Binder mutations on a bacterial Zn-ribbon domain-containing OB-fold protein

A tryptophan on one of the target's strands is the most distinctive residue of this site, which also includes several tyrosines, valines and threonines. The target is a bacterial Zn-ribbon domain-containing OB-fold protein, possibly just one domain of it, and the binder was a four-stranded minibinder of 64 residues. All structures and effects on binding described here were computed, and none was measured.

Target sequence: MSLIERYQKTTDIGYWEGQIPMSYIYTAGRAGEKFFRELINGKIFGSKCDACKTIYVPAKIFCEKCFARLEDKYLDVGTKGKVYTFTQCYETYEGIRKEKPSVVAVIKIDGTQGFLVHWLGEIDFEKVSIGMPVEAVFKPKKDREGSILDIKYFKPVK

Starting binder: GRERIYPNKAEDGKPVYLVLTWFPSDRYRRKDRPGPAYLVVARLYDEDGNLLALSELVFYDDSH

The two are predicted to dock like this:
Amino acid sequence: MSLIERYQKTTDIGYWEGQIPMSYIYTAGRAGEKFFRELINGKIFGSKCDACKTIYVPAKIFCEKCFARLEDKYLDVGTKGKVYTFTQCYETYEGIRKEKPSVVAVIKIDGTQGFLVHWLGEIDFEKVSIGMPVEAVFKPKKDREGSILDIKYFKPVK
Amino acid sequence: GRERIYPNKAEDGKPVYLVLTWFPSDRYRRKDRPGPAYLVVARLYDEDGNLLALSELVFYDDSH
Repeated sequence: MSLIERYQKTTDIGYWEGQIPMSYIYTAGRAGEKFFRELINGKIFGSKCDACKTIYVPAKIFCEKCFARLEDKYLDVGTKGKVYTFTQCYETYEGIRKEKPSVVAVIKIDGTQGFLVHWLGEIDFEKVSIGMPVEAVFKPKKDREGSILDIKYFKPVK
Repeated sequence: GRERIYPNKAEDGKPVYLVLTWFPSDRYRRKDRPGPAYLVVARLYDEDGNLLALSELVFYDDSH
């Protein structure tokens, strides 16, 4: 997990009196650690609040609506979802315009309120659409390291 | 790093913003690839500025 990802997770809510939101990485990181560890197993894990029935992906330790603890509420949410939104990235970092774009999609995981952002693969980029069903394609287990990159991309479901 | 903002609409028709920030990354550079590697931080915001999703991706630019 990068410093940027950990920093973003800790800045959503002010956890310090001094206006610097950095003190609770370890609490948020416990749920994140479960999520990333299960990616090694080819599984996407979330957490479910029994009070309001919200299922978070990636997993969280607190329900953001109810503030209930979710540390024992982790579950496998499957690997399927639908394209919530997407963009076609035609330009490289150096500004070179590609003939075929890389497609980044936001995937709403089926049965949850959770989103994952990832590349699409095995696609016709002209036929990608909002609501298109997709599923995660994982790296071979030997190549997994416990990161979002253990997912190679999401691909269309036939 | 370089940042690009992609305004779009979500499945429910509401405005969303997908923000990609690209960083050259020696950490992800591979010996067996000729081009640079980039860490790509992807963030999804709603119209009120709430962060809905965050991911770190890697892009290998083999076009060099």

The first step put isoleucine in place of the binder's Arg4, arginine in place of Tyr6 and lysine in place of Arg43. Arg4 had formed a salt bridge with the target's Glu91, Tyr6 had rested on its Thr87, and Arg43 had grazed its Gln8. By the model, this variant was less likely to bind than the start, and it was dropped. The binder shifted, the new Arg6 hydrogen-bonded to Thr87, and neither Ile4 nor Lys43 found a lasting partner. Losing the salt bridge may have mattered, but the mutations were not tested separately.

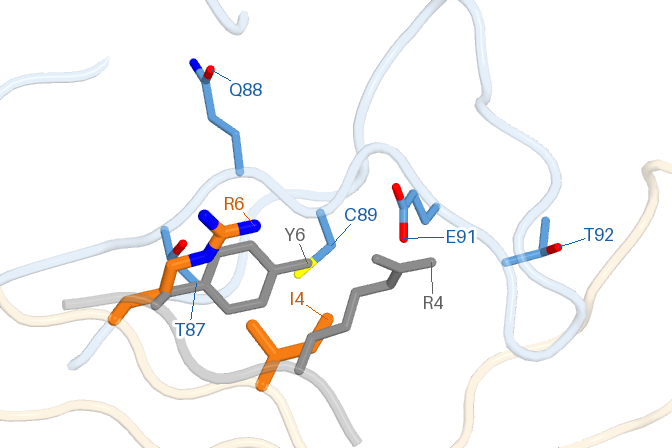
Arginine in place of binder Tyr6 and isoleucine in place of Arg4, near target Thr87 and Glu91, with old side chains gray, new ones orange and target residues blue. The close-ups each come from a single predicted structure, whose polar contacts are dashed; the text counts only contacts that most of the models share.

Next came histidine in place of the binder's Arg43, with its faint contact to the target's Gln8. The model rated binding about as likely as before, so the starting design stayed. His43 made no regular contact with the target, which suggests that this position contributed little.

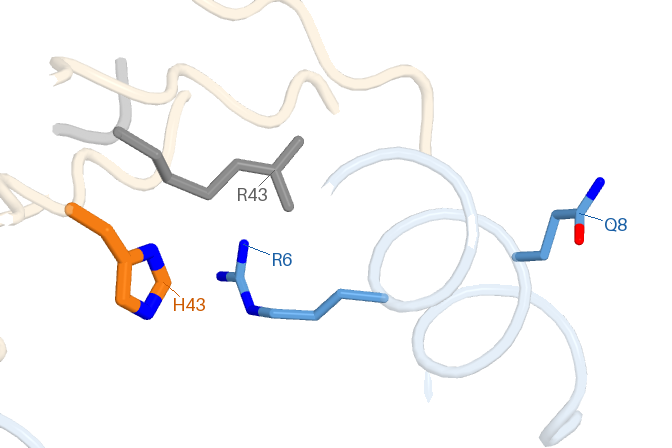
Histidine in place of binder Arg43, with target Arg6 and Gln8.

The third step tried aspartate in place of the binder's Pro15, a second-strand residue with no stable target contact. The result was more likely to bind, by the model, and became the best design so far. Asp15 did not engage the target either, although the binder's Asp12 gained a hydrogen bond to the target's Tyr84. The contacts do not clearly explain the gain. Proline lacks a backbone NH and often suits strands poorly, so the effect may have come through the binder's own fold.

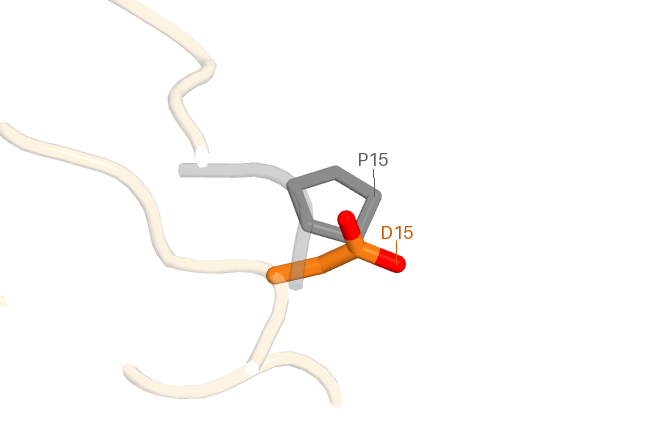
Aspartate in place of binder Pro15, with no target residue close enough to draw.

Serine was then tried in place of the binder's Leu57, which lay against the target's His118 and Trp119 from the fourth strand. This left the design far less likely to bind, by the model, and it was discarded. Ser57 only brushed His118, and the neighboring binder residue Val58 lost its backbone hydrogen bond to Trp119. A small polar side chain probably could not cover the surface that leucine had filled, loosening the strand beside it.

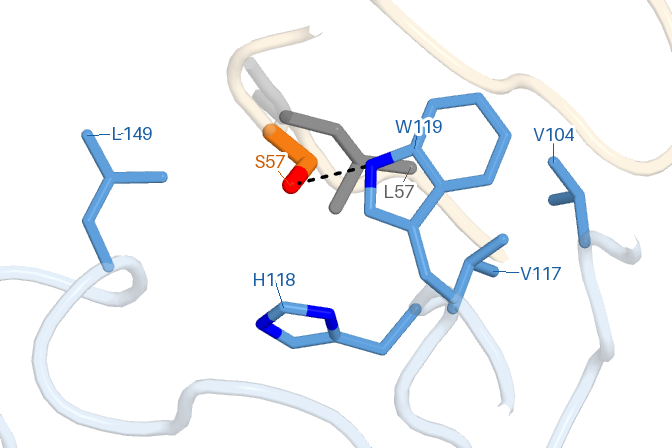
Serine in place of binder Leu57, near target Val117, His118 and Trp119.

The fifth step combined valine in place of the binder's Asp12, tryptophan in place of Val58 and glutamine in place of Ser63. On the target, Asp12 had hydrogen-bonded to Tyr84, Val58 had touched Leu149 and made its backbone bond to Trp119, and Ser63 had just reached Thr92. The model judged the combination much less likely to bind than the best design so far, and it was set aside. It could not place the binder with confidence, so there were no new contacts to read. Crowding by Trp58 and loss of the Asp12 bond are both possible causes.

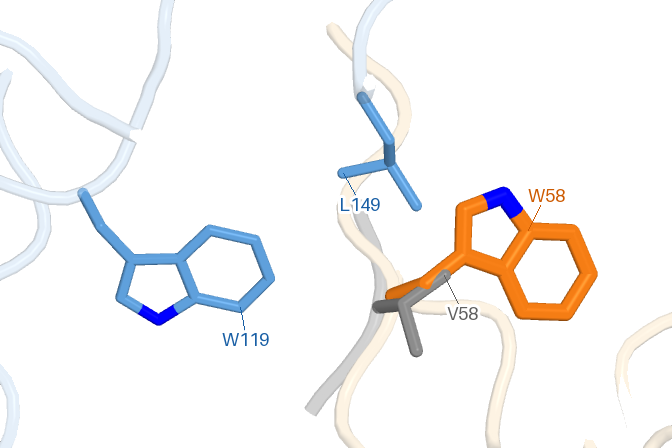
Tryptophan in place of binder Val58, with target Trp119 and Leu149.

The following mutation was aspartate in place of the binder's Glu3, which then had a salt bridge to the target's Arg6 and lay against its Trp16, backbone bonded to backbone. The modelled likelihood of binding hardly moved, and glutamate was retained. Asp3 instead touched the target's Gly18 and Gln19 and hydrogen-bonded to the backbone of Ile20. Such an easy exchange of partners suggests that neither set was important.

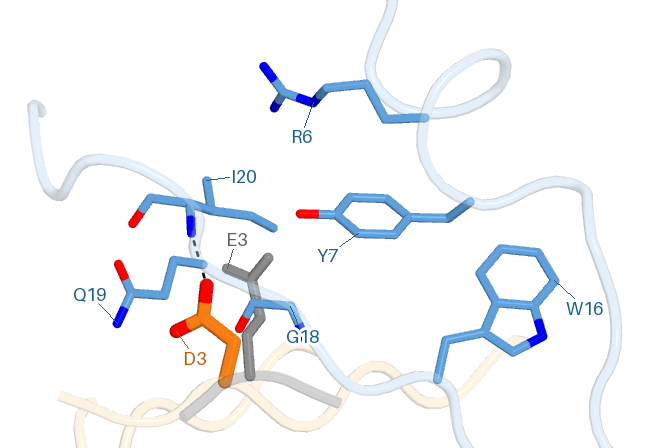
Aspartate in place of binder Glu3, with target Arg6, Trp16, Gly18, Gln19 and Ile20.

The seventh step put tryptophan in place of the binder's Leu20, a second-strand residue in contact with the target's Val104. By the model, the design became far less likely to bind, so leucine stayed. No reliable arrangement of the complex emerged. The likeliest reading is that the space over Val104 had room for a leucine but not for a broad, rigid indole ring.

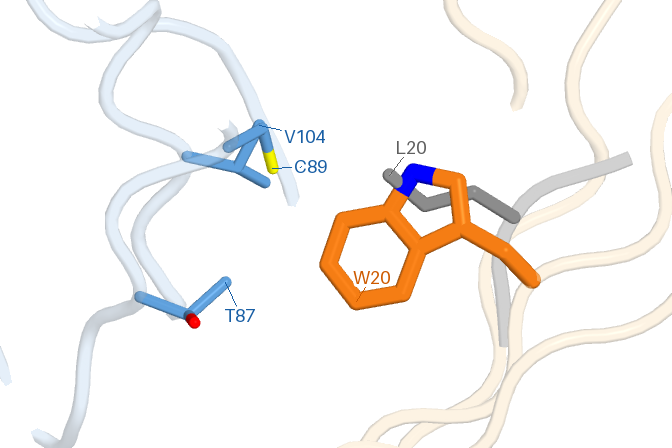
Tryptophan in place of binder Leu20, with target Thr87, Cys89 and Val104.

Then came histidine in place of the binder's Arg2, histidine in place of Glu11 and tryptophan in place of Asp61. Arg2 had a salt bridge to the target's Glu17, lay on its Tyr93 and hydrogen-bonded to that tyrosine's backbone. Glu11 had a backbone bond to the target's Tyr84 and touched Ile130, while Asp61 rested on Thr92. Together these mutations made the design less likely to bind in the model, and they were not kept. The binder moved, His2 stayed on Tyr93 without the polar bonds, and Trp61 scarcely reached the target's Glu94. His11 preserved the glutamate's contacts, so the cost may have lain at the other two positions, though this was not isolated.

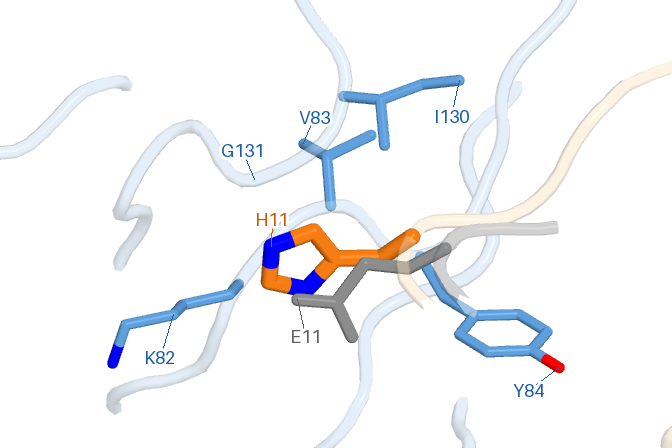
Histidine in place of binder Glu11, with target Tyr84, Ile130 and Gly131.

The ninth step placed glutamate in place of the binder's Phe59, whose ring sat against the target's Trp119. The model found this design more likely to bind, and it took over as the best design so far, with Asp15 still present. Glu59 remained against Trp119 while adding a salt bridge to the target's Lys98 and a hydrogen bond to its Ser102. Glutamate probably suited this spot because its carbon stem could lie on the ring while its carboxylate reached polar partners that phenylalanine could not bond with.

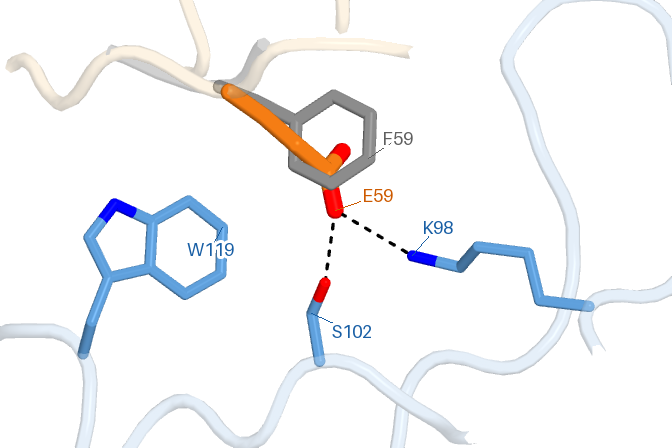
Glutamate in place of binder Phe59, with target Lys98, Ser102 and Trp119.

Tyrosine in place of the binder's Glu3 followed. In the best design so far, that glutamate no longer held any consistent contact with the target. The variant was about equally likely to bind, by the model, and was not adopted. Tyr3 merely skimmed the target's Trp16. As with aspartate earlier, the side chain here seemed to matter little.

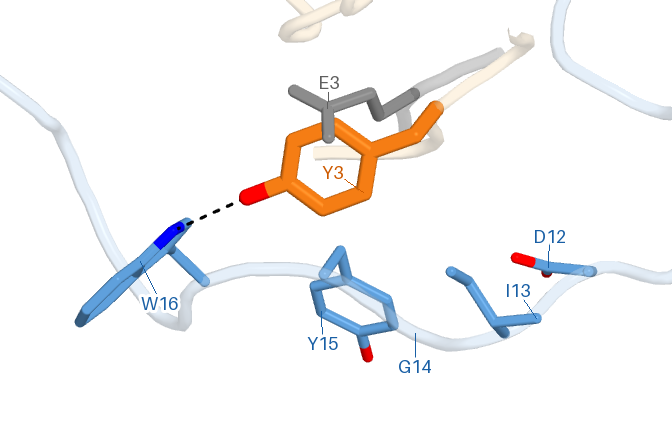
Tyrosine in place of binder Glu3, with the target stretch from Asp12 to Trp16.

The eleventh step tried methionine in place of the binder's Leu44, which sat on the target's Tyr84 and Val106 from the third strand. The model saw essentially no change in the likelihood of binding, and Leu44 remained. Met44 kept those contacts and also reached the target's Phe115. This hydrophobic patch apparently accepted either side chain, with no evident reward for the extra reach.

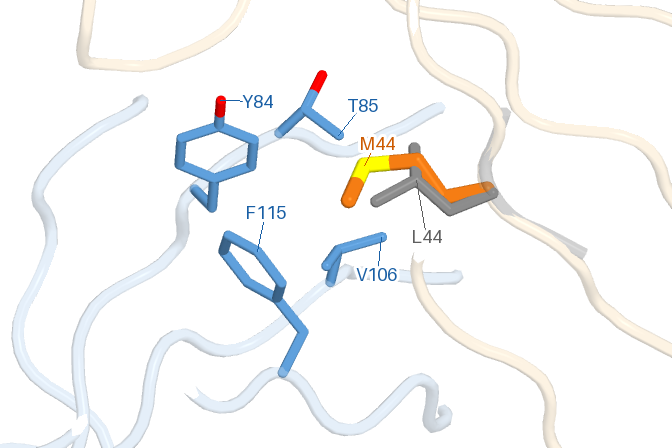
Methionine in place of binder Leu44, with target Tyr84, Val106 and Phe115.

Next was isoleucine in place of the binder's Ala10, which lay against the target's Tyr84 at the end of the first strand. Binding was less likely, by the model, and the mutation was rejected. Ile10 still touched Tyr84, but the binder's Glu11 lost its backbone bond and packing with that tyrosine, and Asp12 lost its hydrogen bond to it. The larger, branched side chain probably pushed the adjoining loop away.

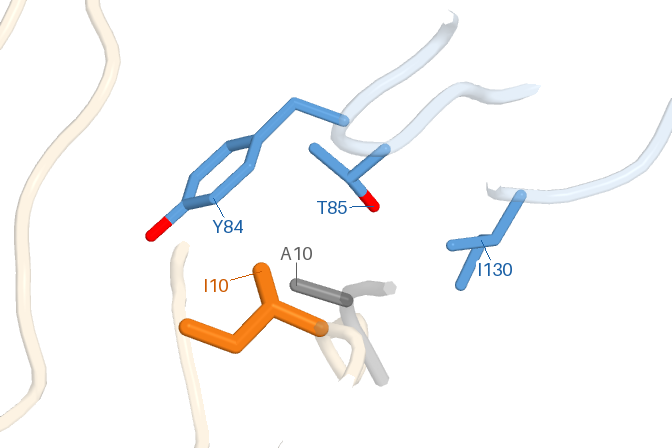
Isoleucine in place of binder Ala10, with target Tyr84, Thr85 and Ile130.

The thirteenth step brought lysine in place of the binder's Glu3, lysine in place of Tyr38 and phenylalanine in place of Leu57. Glu3 had no firm partner, Tyr38 lay on the target's Tyr93, and Leu57 covered its His118 and Trp119. The model made this variant far less likely to bind, leaving the best design so far unchanged. Lys3 made only glancing contacts, Lys38 stayed on Tyr93 and added a salt bridge to the target's Glu94, and Phe57 extended to its Val104 and Val117. However, the binder shifted and its Glu59 lost the bond to the target's Ser102. The bigger ring may have displaced the strand, but the mutations cannot be separated. The added contacts did not make a better fit.

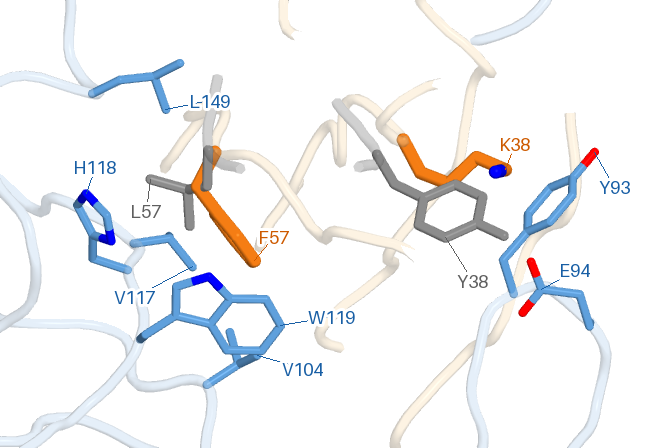
Phenylalanine in place of binder Leu57 and lysine in place of Tyr38, near target Tyr93, Glu94, His118 and Trp119.

After that came valine in place of the binder's Asn8, glutamate in place of Asp26 and histidine in place of Leu54. Asn8 had hydrogen-bonded to the backbone of the target's Phe86, Asp26 had no persistent contact, and Leu54 only grazed the target's Val117. By the model, the result was more likely to bind, and all three mutations joined the best design so far. The binder settled differently, with Val8 on the target's Thr85, His54 on its Tyr26 and Glu26 still unengaged. Valine's preference for strands and the histidine's contact with an aromatic ring could each have helped, but neither was tested alone. The binder's Arg4 also lost its salt bridge to the target's Glu91, so that bridge appeared dispensable here.

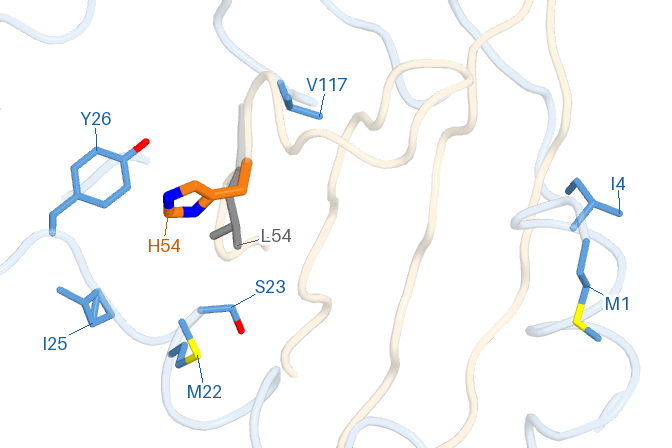
Histidine in place of binder Leu54, near target Ile25, Tyr26 and Val117.

The fifteenth step put asparagine in place of the binder's Glu11, which touched the target's Tyr84 and Ile130 and shared a backbone bond with Tyr84. The design was neither more nor less likely to bind to any clear degree, by the model, so Glu11 stayed. Asn11 reproduced those contacts, much as histidine had. This position seemed to act mainly through its backbone.

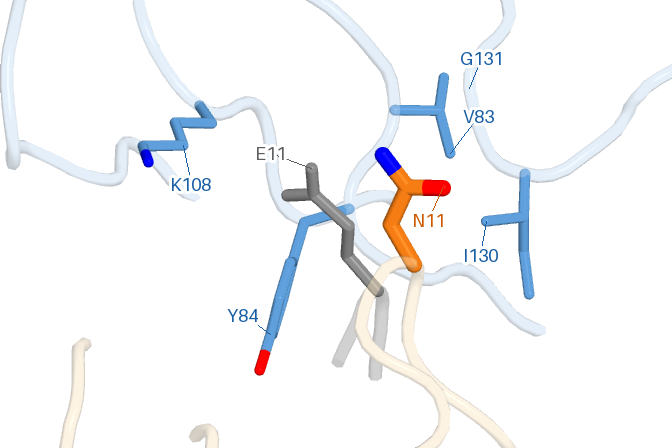
Asparagine in place of binder Glu11, with target Tyr84 and Ile130.

The next step combined leucine in place of the binder's His54, lysine in place of Glu56 and phenylalanine in place of Glu59. On the target, His54 had rested on Tyr26, Glu56 had lightly touched Tyr26, Ile148 and Leu149, and Glu59 had engaged Lys98, Ser102 and Trp119. The model rated the variant less likely to bind, and it was not carried forward. The binder shifted, with Leu54 meeting the target's Met22 and Ile25 and bonding through its backbone to Tyr26, and Lys56 lying on Ile148 and Leu149. Phe59 touched Lys98 and Trp119 but made no polar bonds. Their loss is a plausible cause, given the ninth step, although the other mutations may have contributed.

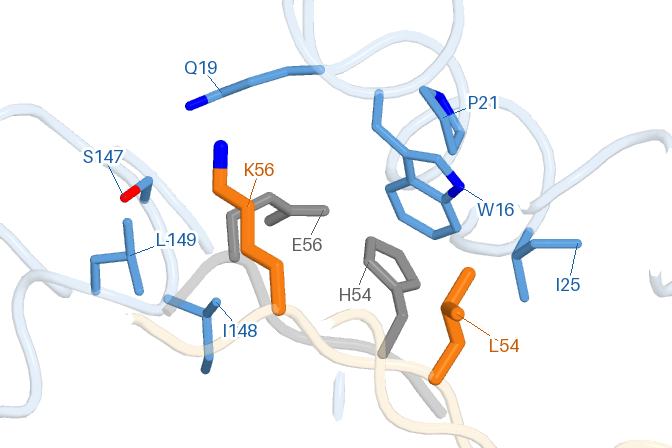
Lysine in place of binder Glu56 and leucine in place of His54, near target Ile25, Ile148 and Leu149.

The best design overall came from the fourteenth step and differed from the start by Val8, Asp15, Glu26, His54 and Glu59. By the model, it was far more likely to bind than the starting design, and its interface was predicted with confidence.

Final binder: GRERIYPVKAEDGKDVYLVLTWFPSERYRRKDRPGPAYLVVARLYDEDGNLLAHSELVEYDDSH

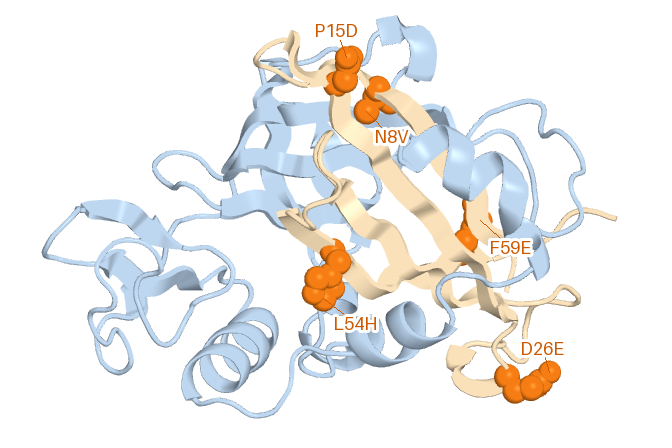
The whole final complex, with the target pale blue, the binder pale orange and the side chains that differ from the start as orange spheres.

The predictions favor a binder that holds backbone hydrogen bonds to the target's Tyr84, Thr85 and Trp119, with closely fitting side chains between them. Medium-sized hydrophobic residues suit the core: leucine at binder position 57 against the target's His118 and Trp119, leucine at 20 over Val104, and leucine or methionine at 44 on Tyr84 and Val106. Position 10 is best kept small, and position 59 favors glutamate, which can reach the target's Lys98 and Ser102. Aspartate is preferred to proline at 15, while Val8 and His54 are supported only as part of a group with Glu26. The binder's Arg2, Trp22, Pro24 and Tyr38 surrounded the target's Tyr93, but none was tested alone. Binder positions 3, 11 and 43 tolerated the single mutations tried. The predictions argue against serine at 57, added bulk at 10 or 20, and extra contacts that come at the cost of the backbone bonds.